# Side chain by side chain: a minibinder for YerC/YecD

The starting design is a helical, 91-residue minibinder that sits against a largely helical surface of its target, the bacterial TrpR-like protein YerC/YecD.

Target sequence: MGNGIEKEEKKILENFAATELFRAILTLKNVDECRRFFRDVCTIGEIREISARLQIARKLSGSAPPSYEDIAEQLTTSTATVTRVAHWLHHGRGGYPLILKRLGY

Starting design: SKEEREYRDYKAAGDSIAVKLEAGRKAYKAVAKIKDKEQLEEAKKGLLAELIDLYIDAKIYAEATKNAKLKKYLNRLADETEKLMEKVAGL

In silico complex, binder last:
Amino acid sequence: MGNGIEKEEKKILENFAATELFRAILTLKNVDECRRFFRDVCTIGEIREISARLQIARKLSGSAPPSYEDIAEQLTTSTATVTRVAHWLHHGRGGYPLILKRLGY
Amino acid sequence: SKEEREYRDYKAAGDSIAVKLEAGRKAYKAVAKIKDKEQLEEAKKGLLAELIDLYIDAKIYAEATKNAKLKKYLNRLADETEKLMEKVAGL
Repeated sequence: MGNGIEKEEKKILENFAATELFRAILTLKNVDECRRFFRDVCTIGEIREISARLQIARKLSGSAPPSYEDIAEQLTTSTATVTRVAHWLHHGRGGYPLILKRLGY
Repeated sequence: SKEEREYRDYKAAGDSIAVKLEAGRKAYKAVAKIKDKEQLEEAKKGLLAELIDLYIDAKIYAEATKNAKLKKYLNRLADETEKLMEKVAGL
């Protein structure tokens, strides 16, 4: 199932609509434009959730990261959420490492 | 305690997956009735996308929990989600 799941995921992520979304994101030139676009497209709650996942990934990527429980408490989230982000950071599709490196983390 | 918090959090995540899996079973029945081929294929893709996420999350939490009963529960949710994915793909 694992290889079949990745193939289905890839078909979804490479379809026309998803590709158009990614092209739109690539045109954003500064943080203000990002705020405007993502506020139109997402709820505030969705932006908060995505933002929190990035902060979790940042904390996990440090040289002496806190425990999952400590991160969950520090960021007012669940251990399950931290566990999920840890999985994607270490075994995902490389997106967290790419962005964390570019941001200097 | 740490173990009590982990159990509670993983159990809550699993219960959320179970609710979404049941919604997926109902969605499968509706998708199976679609007669227009293009609408059917689009609906299949949407439902598969949701089920893929449920399956991955169930496996993540199953591997993370140290509680044997919870691990069995989460793996069963993953197995049931996988079976539903197969049914959707076969439409």

The binder's first helix lies by target E69 and the stretch from S78 to T83. Its second spans target I5, E8, R84, H87 and W88, and its third meets target M1 and I5. All structures and binding outcomes here come from computation rather than measurement. Each round makes one replacement in the parent sequence, the best design so far.

## M85->V

What does a shorter, branched side chain do in helix 3? Predicted affinity holds about level, so methionine stays. Both residues touch target I5, and binder I52 picks up a contact with target E9 to no evident benefit.

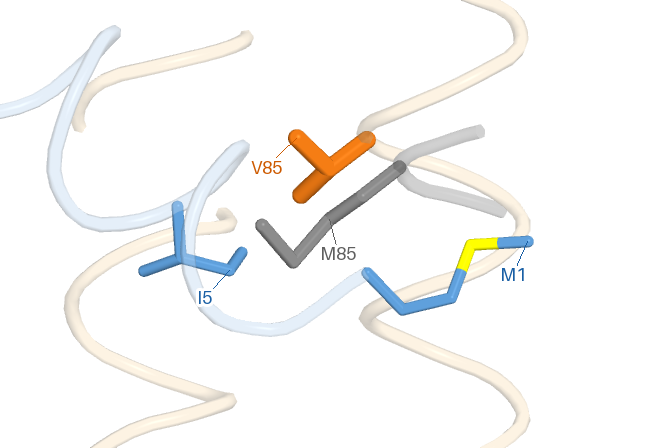
M85->V beside target M1 and I5, with the old side chain gray, the new one orange and target residues blue. Only one of the repeated predictions is pictured each time, with dashes for its possible hydrogen bonds; some don't hold up in repeat predictions, and the text doesn't count them.

## D57->Y

How does an aromatic ring compare with an acid in helix 2? The modelled interaction gets weaker, and aspartate is kept. Tyrosine still rests against target R84 but cannot form aspartate's salt bridge. Binder Y61 gains a hydrogen bond to that arginine, apparently too little to replace the charge pairing.

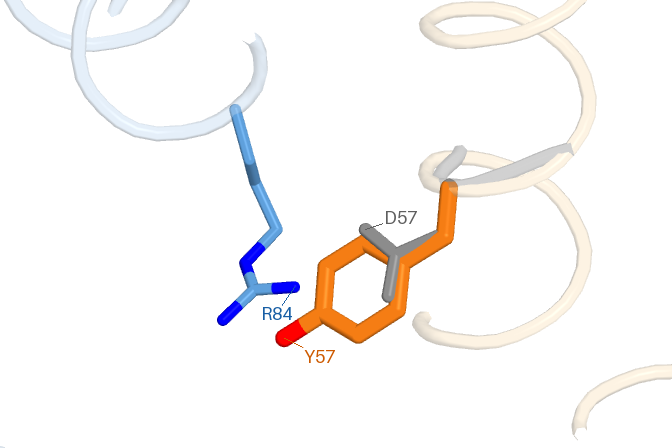
D57->Y next to target R84.

## E82->V

Does trading this helix 3 glutamate for valine matter? The predicted effect is neutral, leaving the parent sequence as it is. Glutamate leans on target M1, whereas valine has no lasting partner, which suggests that this contact contributes little.

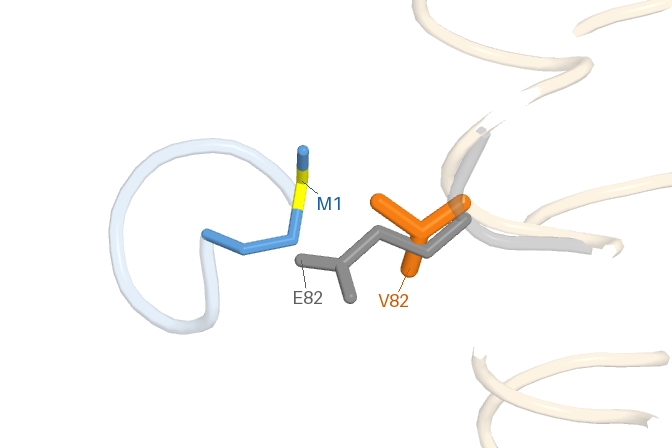
E82->V with target M1.

## D9->A

What follows from trimming this helix 1 aspartate to alanine? Predicted affinity decreases, so the replacement is dropped. Aspartate sits against a target loop at S78 and T79, hydrogen bonding to both the backbone and side chain of T79. Alanine only grazes the loop, and binder Y10 also loses touch with T79. The carboxylate probably anchors this part of the helix.

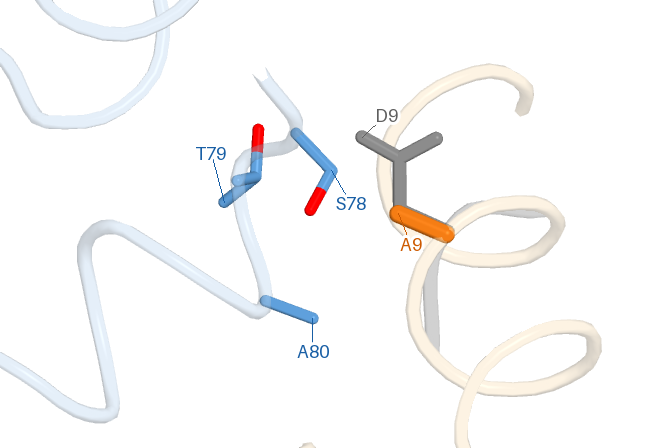
D9->A alongside target S78, T79 and A80.

## Y55->H

Would a smaller ring change things in helix 2? The modelled interaction is about as strong as before, and tyrosine remains. Histidine keeps the contact with target I5 but gives up target M1, which binder E86 now touches. Either ring seems adequate beside I5.

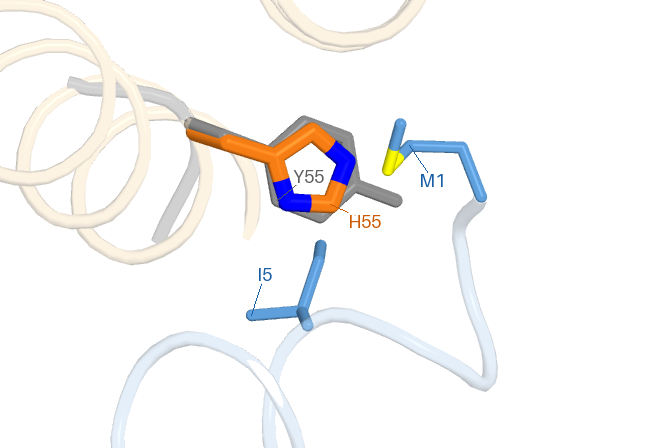
Y55->H near target M1 and I5.

## A13->Y

What if a helix 1 alanine grows into tyrosine? This is predicted to destabilize the complex and is not kept. Alanine skims target A80, and tyrosine merely brushes target R84. Binder Y61 gains a hydrogen bond to the target's A80 backbone and a contact with T83, but binder D9 loses its close fit against target S78 and T79, including the backbone hydrogen bond. The added bulk may unsettle that anchor.

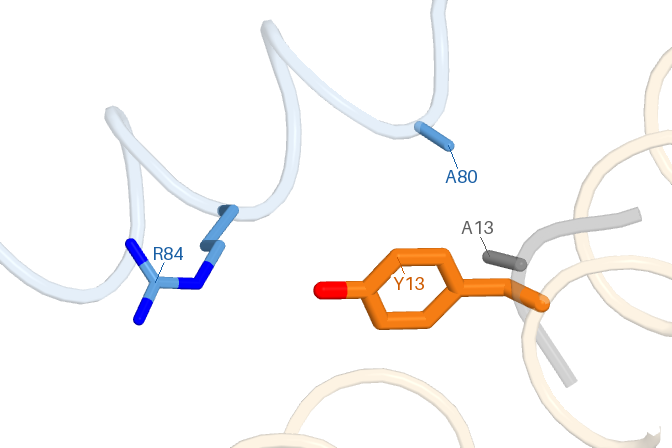
A13->Y with target A80 and R84.

## I56->Y

How does tyrosine fare in place of this helix 2 isoleucine? Predicted affinity increases, and Y56 enters the parent sequence. It preserves the nonpolar contacts with target I5 and W88 while adding hydrogen bonds to target E9 and R93. Binder I52 also comes against E9. Tyrosine likely suits the site because its ring covers the greasy surface while its hydroxyl reaches polar neighbors.

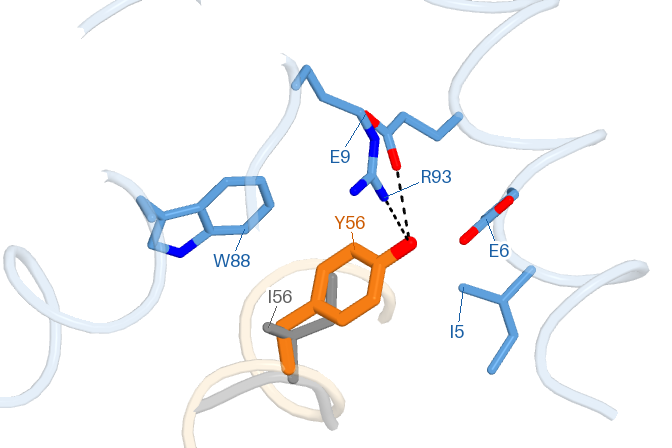
I56->Y among target I5, E6, E9, W88 and R93.

## Y61->V

Further along helix 2, what happens when tyrosine gives way to valine? The predicted effect is negative, so Y61 stays. In the parent sequence its ring lies against target A80 and R84, while valine makes no sustained contact, presumably for lack of reach. Binder Y10 also loses its packing against target T83. New contacts, from binder R5 to the target's T77 backbone and from binder I60 to target W88, do not appear to compensate.

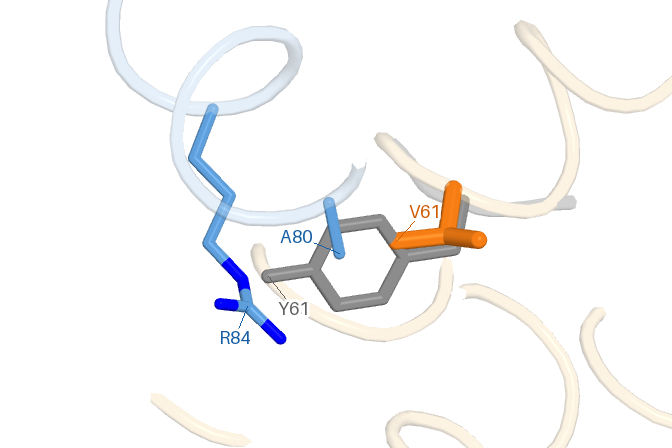
Y61->V beside target A80 and R84.

## K45->T

What comes of exchanging a helix 2 lysine for threonine? The modelled interaction gets stronger, and T45 is carried forward. Lysine hardly meets target I12, whereas threonine settles against it, and binder I60 gains contact with target W88. A compact side chain with a methyl group plausibly fits beside isoleucine better than a long, charged one.

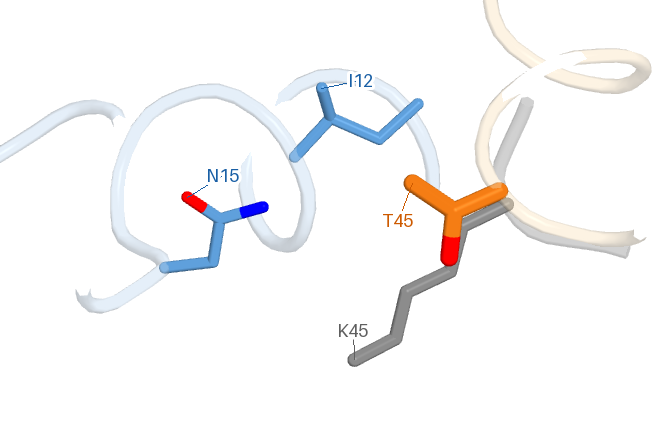
K45->T near target I12 and N15.

## E6->R

What does reversing this charge in helix 1 do? It is predicted to stabilize the complex, so R6 joins the parent sequence. The glutamate, which sits near the similarly charged target E69 in the starting design, by now only grazes target T79. Arginine forms a salt bridge with E69 and lies against target Y68, while binder R5 gains contact with T79. Complementary charge is a likely explanation.

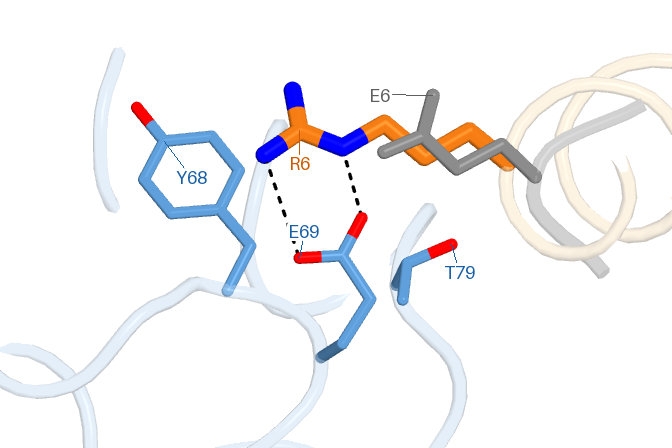
E6->R with target Y68, E69 and T79.

## M85->I

Does isoleucine behave differently from methionine in helix 3? Predicted affinity is essentially unchanged, and methionine is retained. Isoleucine touches target I5 just as methionine and valine do, so the exact nonpolar shape seems unimportant.

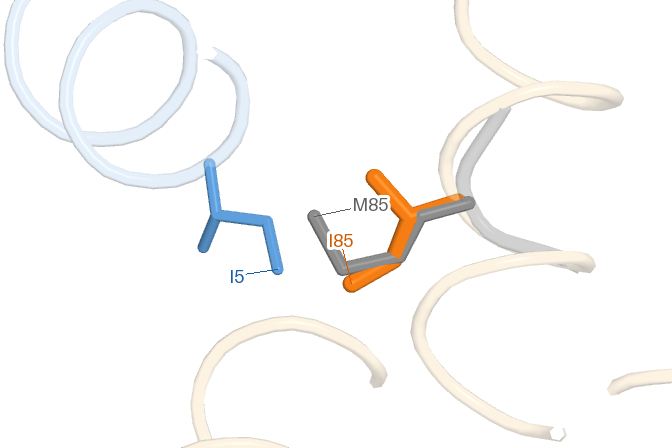
M85->I next to target I5.

## I52->R

How does the complex respond to arginine at this helix 2 position? The modelled interaction gets much weaker, and isoleucine stays. Isoleucine nestles against target I5, E8 and E9. Arginine instead meets target E6 and E8, forming a salt bridge with the latter.

The changes spread: binder Y55 loses target I5, binder Y56 loses its hydrogen bond to target E9, and binder R5 leaves target T79. Although binder T45 and L48 find new contacts around target E8, the long, charged side chain appears to disrupt a fit worth far more than its salt bridge.

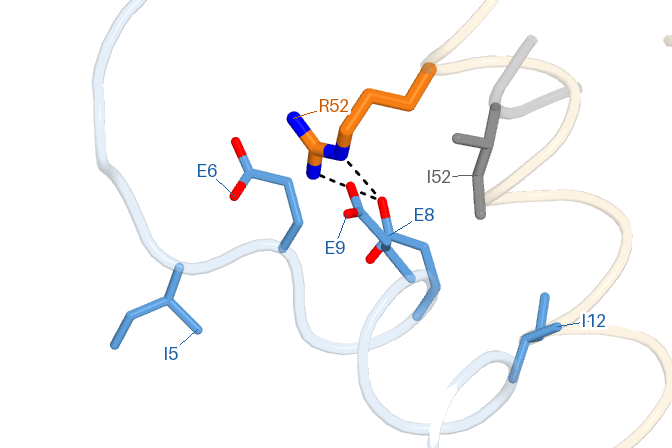
I52->R among target I5, E6, E8, E9 and I12.

## K2->F

What about phenylalanine at the start of helix 1? The predicted effect is negligible, so lysine remains. Both side chains rest against target E69, and the lysine has no salt bridge to lose, which may explain why its charge is dispensable.

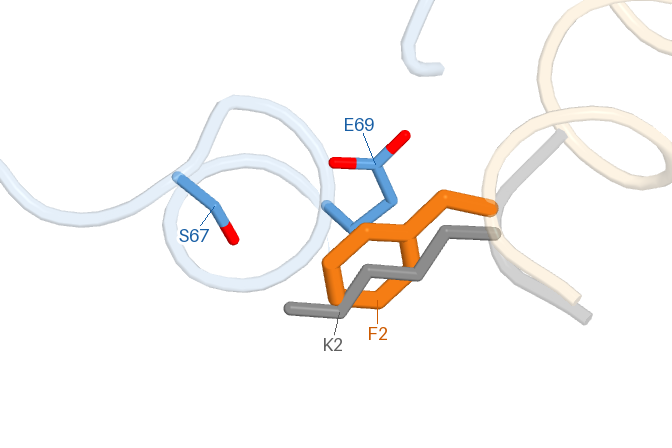
K2->F beside target S67 and E69.

## E82->R

Does a charge reversal in helix 3 shift the balance? The complex is predicted to be about as stable as before, and glutamate is kept. It touches target M1 and I5 in the parent sequence, while arginine only skims I5. As with valine, losing contact here seems to cost little.

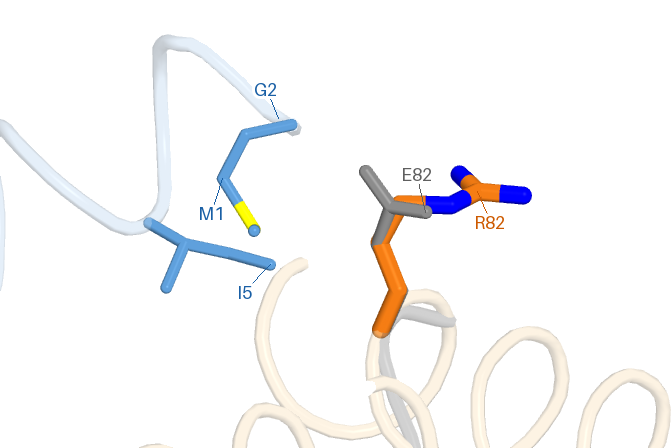
E82->R near target M1, G2 and I5.

## T45->I

What if the helix 2 threonine becomes fully nonpolar? Predicted affinity stays much the same, and threonine keeps its place. Both branched side chains sit against target I12, so extra hydrophobic surface apparently adds little once that contact exists.

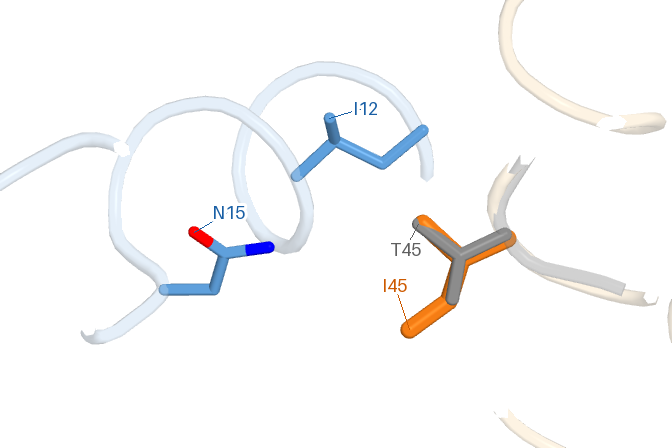
T45->I with target I12 and N15.

## R76->E

How does glutamate compare with this helix 3 arginine? The modelled interaction hardly changes, and the parent sequence stands. Neither residue makes a persistent contact with the target, consistent with a position outside the interface.

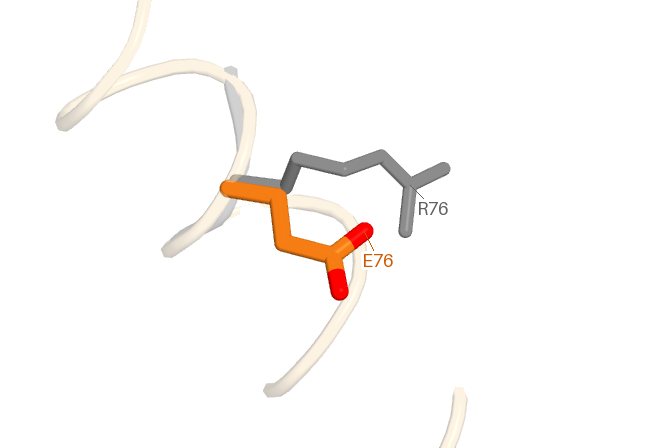
R76->E, with no target residue close enough to be drawn.

## The final design

The best design combines E6->R + K45->T + I56->Y. Its predicted binding is far stronger than that of the starting design, and its interface is modelled with confidence.

Final sequence: SKEERRYRDYKAAGDSIAVKLEAGRKAYKAVAKIKDKEQLEEAKTGLLAELIDLYYDAKIYAEATKNAKLKKYLNRLADETEKLMEKVAGL

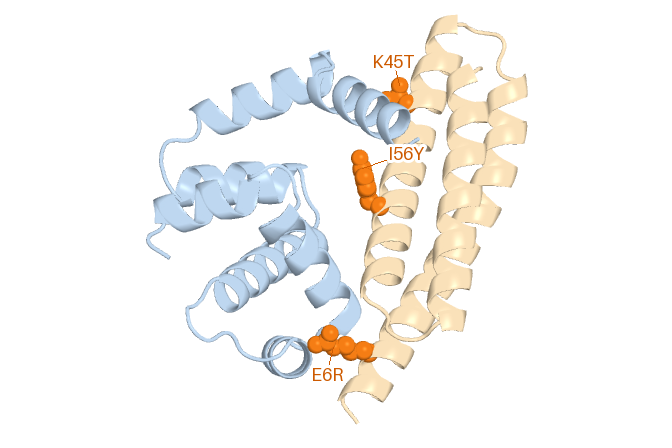
The whole final complex, with the target pale blue, the binder pale orange and side chains that differ from the start as orange spheres.

## What this target wants from a binder

Along binder helix 2, the predictions favor nonpolar contact supported by well-placed polar groups. That means isoleucine at 52 against target I5, and tyrosine at 56 to cover target I5 and W88 while hydrogen bonding to E9 and R93. They also favor threonine or isoleucine at 45 beside target I12, an acid at 57 opposite target R84, and tyrosine at 61 over target A80.

On binder helix 1, they favor aspartate at 9 to hydrogen bond with target T79, and arginine at 6 to pair with target E69. Binder Y10 and I60 also sit in the modelled interface, though neither is varied. Binder positions 2, 55, 76, 82 and 85 tolerate the replacements tried.

The predictions argue against removing the acids at binder positions 9 and 57, shrinking 61 to valine, or placing a bulky ring at 13. Above all, they disfavor arginine at 52, where a new salt bridge comes with the loss of neighboring contacts.